Mutational analysis of a minibinder against a bacterial phasin domain-containing protein

A helical surface that mixes aromatic and aliphatic side chains with amides and carboxylates poses a chemical problem: a binder must cover the nonpolar groups without leaving polar ones deprived of both water and a partner. Here that surface belonged to a bacterial phasin domain-containing protein, and the binder was a four-helix design of 69 residues. All structures and binding effects were inferred by computation, and none was measured.

Target sequence: MPTHAELATSLLVDAAEFFRTLAEQNEPLREQMTENANVFEQMAELLLKNPTGDLDGAKLADLAGKLLKDSATFFNTLAEQNEPIRKMMMENASVYIKIADLLMKNPLGEINAS

Starting binder sequence: MSLLEKNLEAVQKLMQDPDFRKQVEDAFTDIFETEFYVLLAKVLKNGTPEDREELRAYLKREGLIDENA

In silico complex, binder last:
């Protein structure tokens, strides 16, 4: 069973790829979305390497959790007025929030079957 | 799982719609073009002592780190 940190890392990388794809199709924000993707990937690497570590006094789990929750807010915002993607985006957002909460509570925890 | 892959295909189709592109731009700007992300990006990119101190001060103001940090 993967740890909460491993799951969160996967979601951060997925979000980074999403931002890169948007950047290719949205020239006004291309640079900003690309930089955000880089931030997400760097946080994923730091979190995977040291799940209980910190960055300047903040736990990596808390910082990564914020990135996941902000991504969930972004997904839900897009879902709100766009029915073709609403259900899938809200499901993504729910997963991001759930993993963020688990990560921040216990980054070394595993999905528990009992 | 491909949760994001299914979303990506649908989103790419919607990106042909200028109204949707505007919604994406506005949402991204609102959520990700903030002081937090500016400071975090600086630290991760070229974390000078000044950049790190600036991020630490922000995190303390927002309650994301303790007083003992």
């Amino acid at each position: 069973m993967p740890t909460h940190a491993e799951l969160a890392t996967s979601l951060l990388v997925d979000a980074a790829e999403f931002f890169r794809t948007l950047a290719e199709q949205n020239e006004p924000l291309r640079e900003q979305m690309t930089e955000n993707a880089n931030v997400f990937e760097q946080m994923a690497e730091l979190l995977l390497k040291n799940p209980t570590g910190d960055l300047d006094g903040a736990k990596l789990a808390d910082l990564a959790g914020k990135l996941l929750k902000d991504s969930a807010t972004f997904f839900n915002t897009l879902a709100e007025q766009n029915e073709p993607i609403r259900k899938m985006m809200m499901e993504n957002a729910s997963v991001y929030i759930k993993i963020a909460d688990l990560l921040m509570k216990n980054p070394l925890g595993e999905i528990n079957a009992s | 799982m491909s949760l994001l892959e299914k979303n990506l295909e649908a989103v790419q189709k919607l990106m042909q719609d200028p109204d949707f592109r505007k919604q994406v731009e506005d949402a991204f700007t609102d959520i990700f073009e903030t002081e937090f992300y500016v400071l975090l990006a600086k630290v991760l990119k070229n974390g000078t002592p000044e950049d790190r101190e600036e991020l630490r001060a922000y995190l303390k103001r927002e309650g994301l780190i303790d007083e003992n940090a």

Each step was compared with the parent sequence, meaning the best design up to that point.

The first step changed binder leucine 40 to aspartate in helix 3 and arginine 56 to threonine in helix 4, and was computed to be strongly unfavorable. Leu40 had rested against target Val39 and Met43, and Arg56 against target Asp56. The variant could not be placed reliably. A carboxylate on a nonpolar patch was a plausible cause, although the two mutations were not separated.

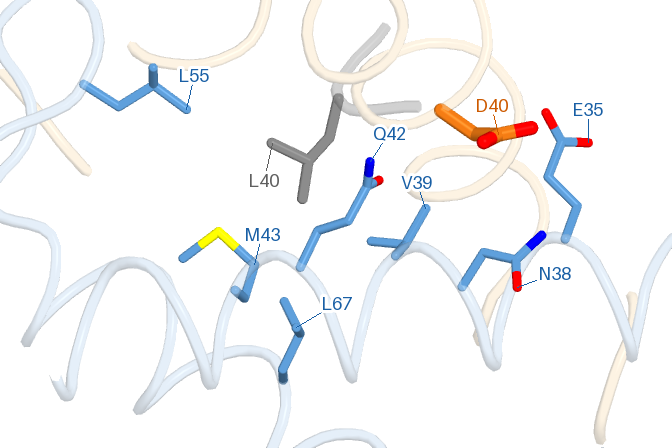
Leucine 40 to aspartate, overlaid on the parent pose near target Val39 and Met43, with the old side chain gray, the new one orange and target residues blue. Only one of the repeated predictions is pictured each time, with dashes for its possible hydrogen bonds; the text counts only contacts that most of the models share.

Mutating phenylalanine 32 to aspartate in helix 2, with leucine 64 to tyrosine in the terminal loop, was also computed to be highly unfavorable. Phe32 had sat among target Phe19, Asn36, Phe40, Asp70 and Phe74, while Leu64 met target Lys66. No dependable binding mode emerged, perhaps because aspartate brought charge into an aromatic pocket beside another carboxylate.

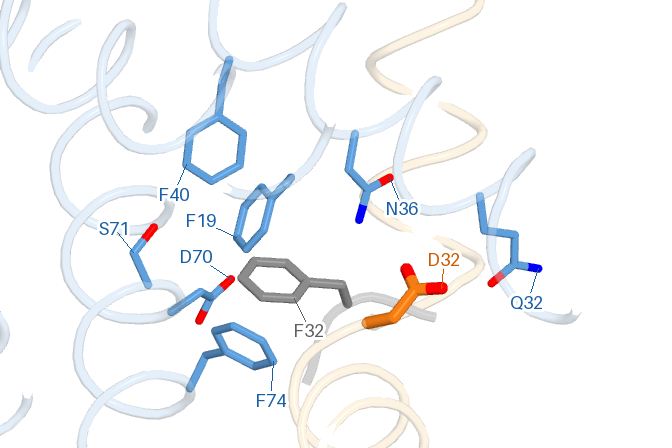
Phenylalanine 32 to aspartate, with target Phe19, Phe40, Asp70 and Phe74.

Phenylalanine 36 to serine, in helix 3, was computed to be very unfavorable. The ring had covered target Leu63, Lys66 and Leu67, whereas serine only grazed Lys66, and binder Leu44 lost contact with target Met43. This patch appeared to need a large nonpolar side chain.

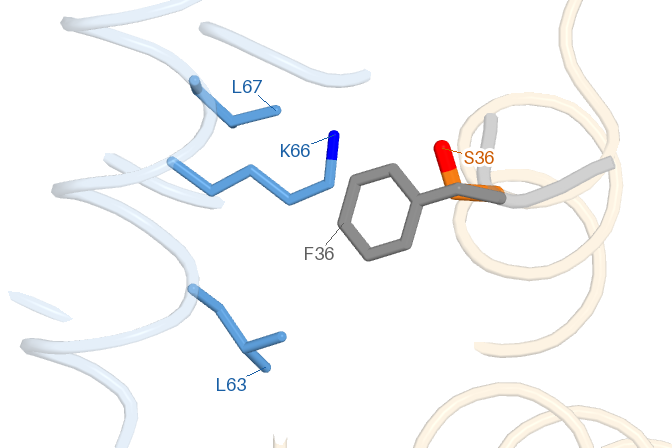
Phenylalanine 36 to serine, with target Leu63, Lys66 and Leu67.

The next step combined valine 24 to isoleucine in helix 2 with valine 43 to arginine in helix 3, and was computed to be roughly neutral. Ile24 kept target Leu78 and also reached Leu22. Arg43 stayed against target Leu55 and formed a salt bridge to target Asp56, but binder Arg52 lost its own, suggesting a mere exchange of partners. Neither mutation was retained.

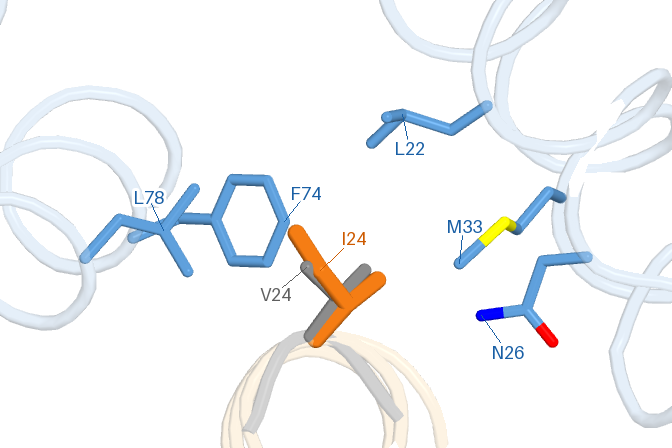
Valine 24 to isoleucine, with target Leu22 and Leu78.

Little change was computed for alanine 10 to glutamate in helix 1 with arginine 52 to tyrosine in helix 4. Glu10 touched target Ile85 more fully than alanine had. Tyr52 lay against target Leu55 and Asp56 but gave up the salt bridge, and binder Ala41 left target Glu35. Gains and losses may have cancelled, and the parent sequence stood.

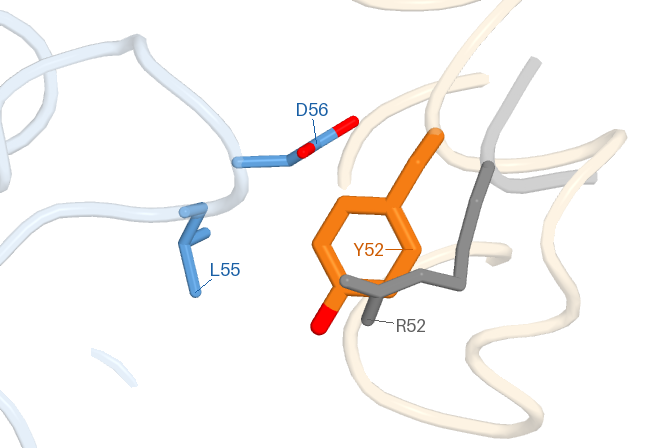
Arginine 52 to tyrosine, with target Leu55 and Asp56.

Phenylalanine 20 to threonine and phenylalanine 28 to leucine, both in helix 2, were together computed to be strongly unfavorable. Phe20 had contacted target Asn82 and Ile85, and Phe28 had spanned target Phe19, Leu29, Gln32, Met33 and Asn36. The variant's placement was uncertain. Smaller side chains probably covered too little surface, but neither could be blamed individually.

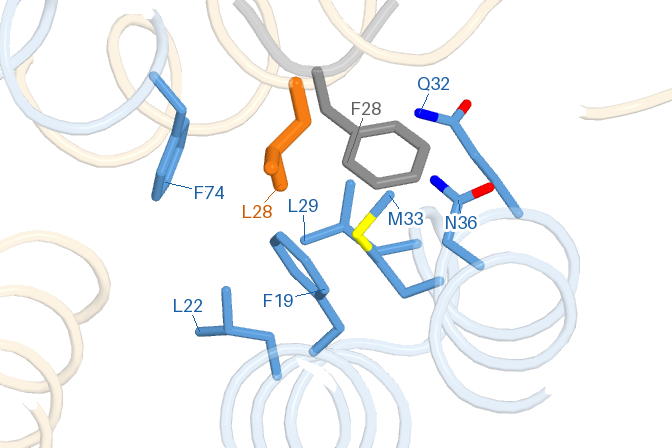
Phenylalanine 28 to leucine, with target Phe19, Leu29 and Met33.

For arginine 21 to glutamine, in helix 2, the computed effect was highly unfavorable. Arg21 had only brushed target Gln25 and Asn26, yet the variant had no well-defined pose. The contacts did not explain this result.

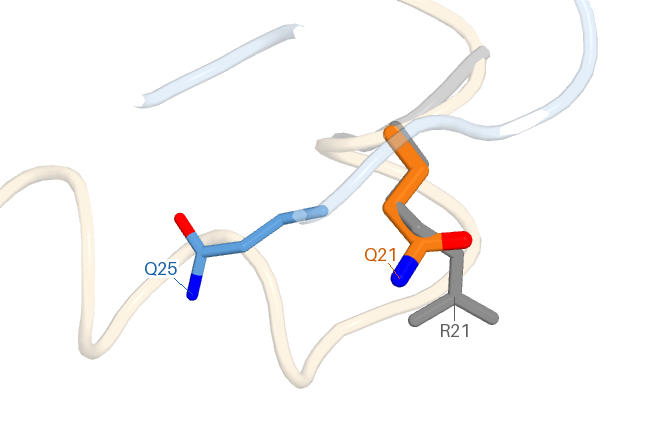
Arginine 21 to glutamine, with target Gln25.

Lysine 6 to methionine in helix 1, with glutamate 25 to glutamine in helix 2, was computed to be favorable. Met6 settled against target Met88, which lysine had scarcely reached. Binder Gln25 kept the contacts with target Asn26, Pro28 and Leu29 and added a hydrogen bond to Asn26. Elsewhere, binder Leu3 gained a backbone hydrogen bond to target Asn92, and binder Arg56 left target Asp56. Either nonpolar packing or the amide, which can both donate and accept hydrogen bonds, could have helped. Both mutations entered the parent sequence.

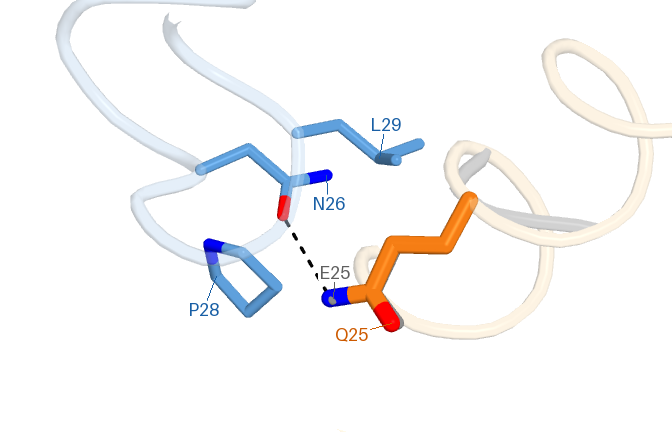
Glutamate 25 to glutamine, with target Asn26, Pro28 and Leu29.

Changing phenylalanine 32 to histidine and phenylalanine 36 to isoleucine was computed to be very unfavorable. No trustworthy complex was obtained. Histidine may have been too polar for the pocket around target Phe40, or isoleucine too short to cover target Leu63 and Leu67.

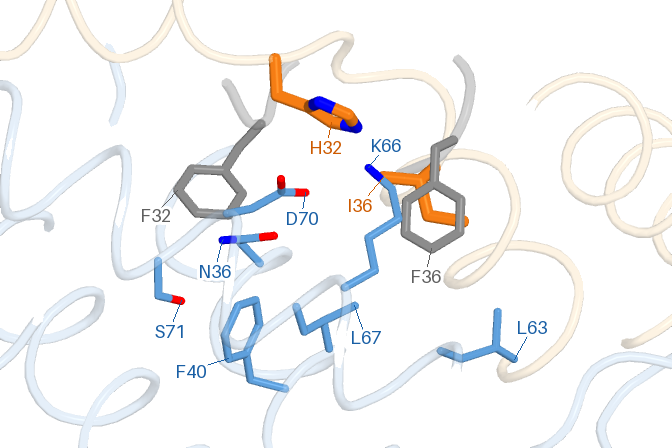
Phenylalanine 32 to histidine and phenylalanine 36 to isoleucine, overlaid on the parent pose near target Phe40, Leu63 and Leu67.

Phenylalanine 32 to asparagine with phenylalanine 36 to leucine was likewise computed to be strongly unfavorable. The pose was again unresolved, consistent with a need for rings against the target's phenylalanines and leucines. Because position 32 turned polar in both steps, neither showed whether an aliphatic residue at 36 could be tolerated alone.

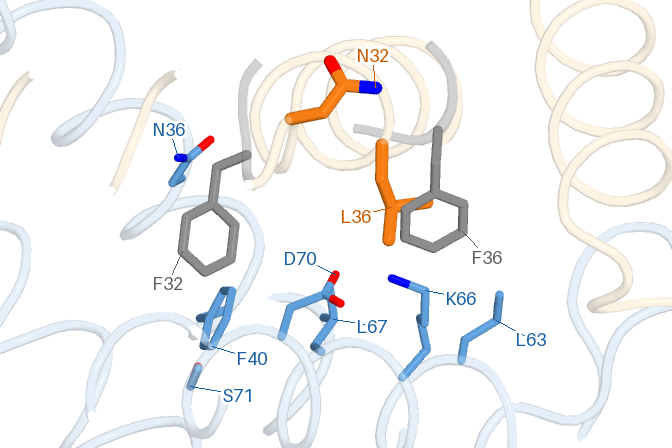
Phenylalanine 32 to asparagine and phenylalanine 36 to leucine, with target Phe40, Leu63 and Leu67.

Threonine 29 to isoleucine, in helix 2, was computed to be about neutral and was not kept. A marginal contact with target Leu29 became fuller, but binder Met15 lost target Asn26 and binder Glu33 lost target Gln32, possibly offsetting the gain.

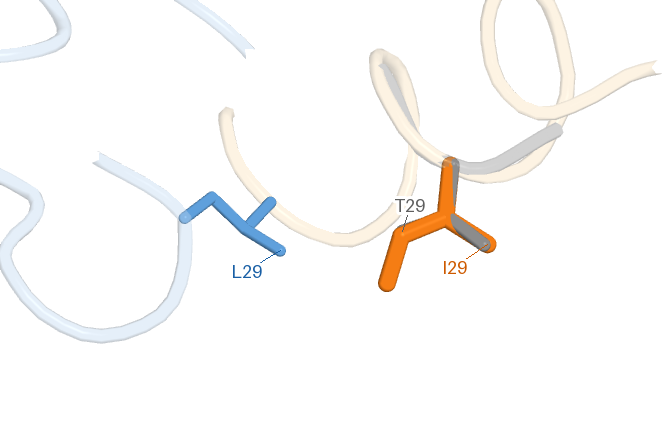
Threonine 29 to isoleucine, with target Leu29.

A favorable effect was computed for asparagine 7 to threonine in helix 1, which was carried forward. Asn7 had touched target Met88 and Met89, whereas Thr7 kept only Met88. Binder Leu3 lost its hydrogen bond to target Asn92, and binder Leu55 gained contact with target Asp56. The contacts gave no clear explanation, though a compact, less polar residue may have suited the methionine surface.

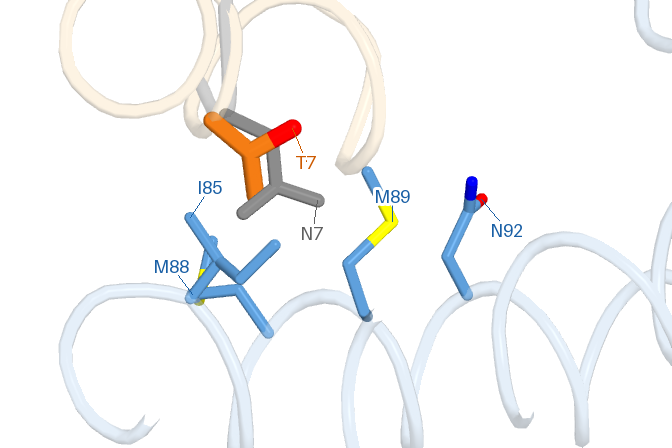
Asparagine 7 to threonine, with target Met88, Met89 and Asn92.

Arginine 21 to lysine was computed to be essentially neutral, leaving the parent sequence unchanged. In place of arginine's glancing contacts, lysine hydrogen-bonded to the backbone of target Gln25, while binder Gln25 lost target Pro28. Set beside the glutamine result, this suggested that positive charge mattered at position 21.

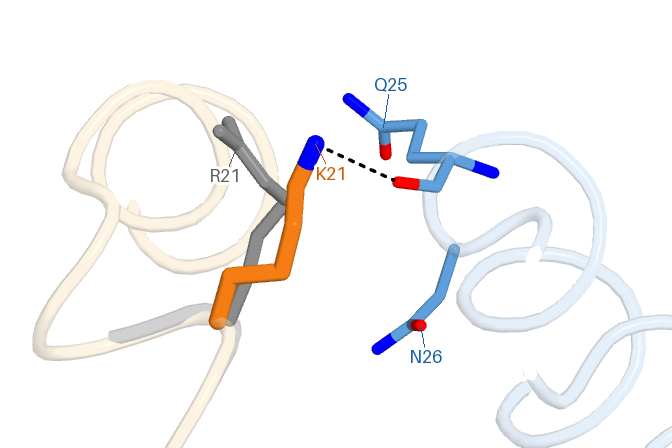
Arginine 21 to lysine, with target Gln25 and Asn26.

Binder leucine 55 to phenylalanine in helix 4, with leucine 64 to tyrosine, was computed to be favorable, and both were adopted. Phe55 kept target Asp56 and added target Leu55. Leu64 had by then only skimmed target Ala58 and Lys66, whereas Tyr64 lay against target Leu63. Binder Leu59 also gained target Asp56 and Ala58. The larger rings seemed to cover this region better, though their shares were unresolved. The result also pointed to Asp32 as the likelier liability in the earlier Tyr64 variant.

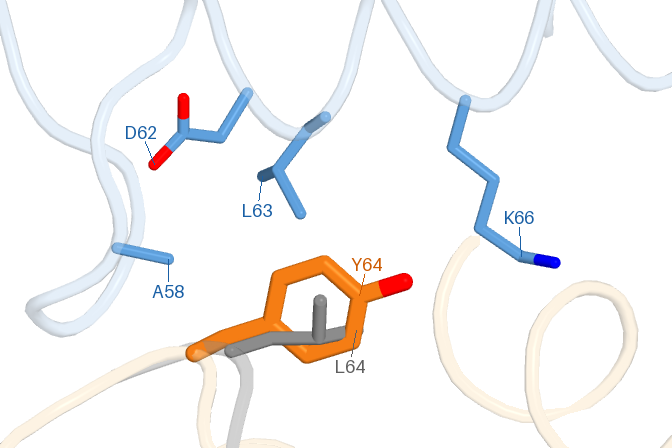
Leucine 64 to tyrosine, with target Ala58, Leu63 and Lys66.

Leucine 8 to glutamine, in helix 1, made little computed difference and was not retained. Leucine had contacted target Phe18 and Thr21, while glutamine hardly reached Thr21. Binder Val24 gained target Leu22, and binder Gln12 lost target Gln25. The leucine's packing was apparently dispensable.

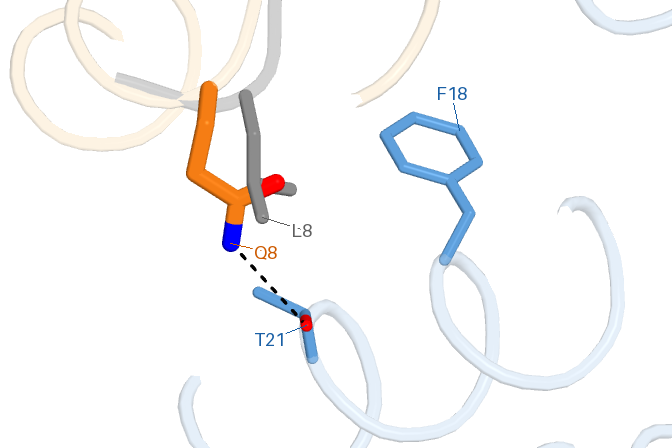
Leucine 8 to glutamine, with target Phe18 and Thr21.

Threonine 7 to phenylalanine was computed to be unfavorable. The ring extended beyond target Met88 to Phe18, Phe75 and Met89, and binder Leu8, Val24 and Phe28 gained contacts. However, binder Leu3 lost target Glu91 and Asn92, and binder Leu4 lost target Phe18. The added bulk probably displaced the start of helix 1.

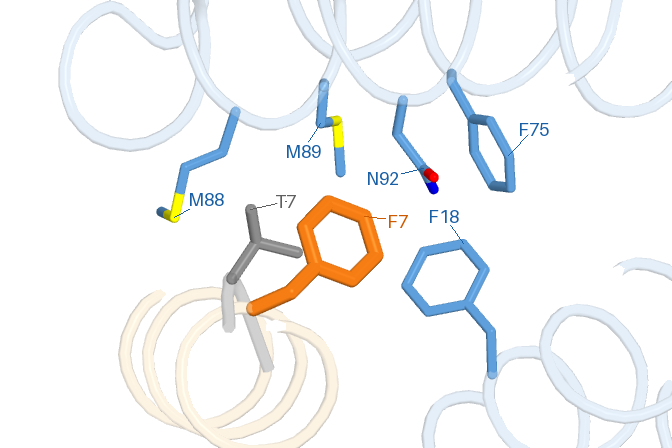
Threonine 7 to phenylalanine, with target Phe18, Phe75, Met88 and Met89.

The best design overall carried lysine 6 to methionine, asparagine 7 to threonine, glutamate 25 to glutamine, leucine 55 to phenylalanine and leucine 64 to tyrosine. It was computed to be far more favorable than the start, with a confidently predicted interface.

Final binder sequence: MSLLEMTLEAVQKLMQDPDFRKQVQDAFTDIFETEFYVLLAKVLKNGTPEDREEFRAYLKREGYIDENA

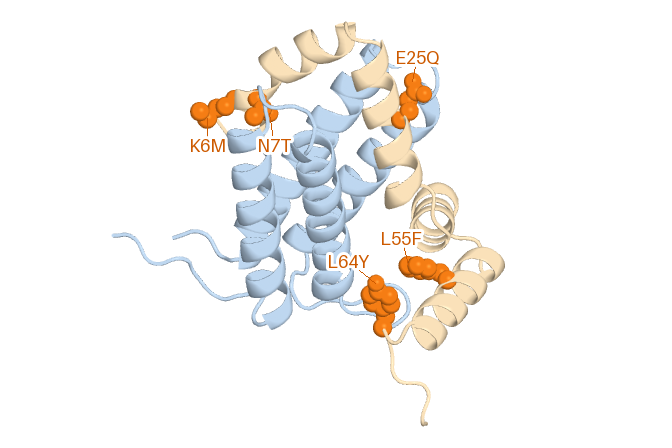
The final complex, with the target pale blue, the binder pale orange and side chains differing from the start as orange spheres.

Overall, the predictions favored a nonpolar center on the binder: Phe32 among target Phe19, Phe40 and Phe74, Phe36 over target Leu63 and Leu67, and Phe20, Phe28 and Leu40 alongside. Of these, only Phe36 was tested alone. Around that center, they favored arginine or lysine at 21 and a compact threonine at 7. Two pairs were favored jointly: methionine at 6 with glutamine at 25, facing target Met88 and Asn26, and aromatic rings at 55 and 64, facing target Leu55 and Leu63. The predictions argued against small, polar or charged replacements in the center, glutamine at 21 and a bulky ring at 7, and offered little reward for extra contacts at positions 10, 24, 29, 43 and 52.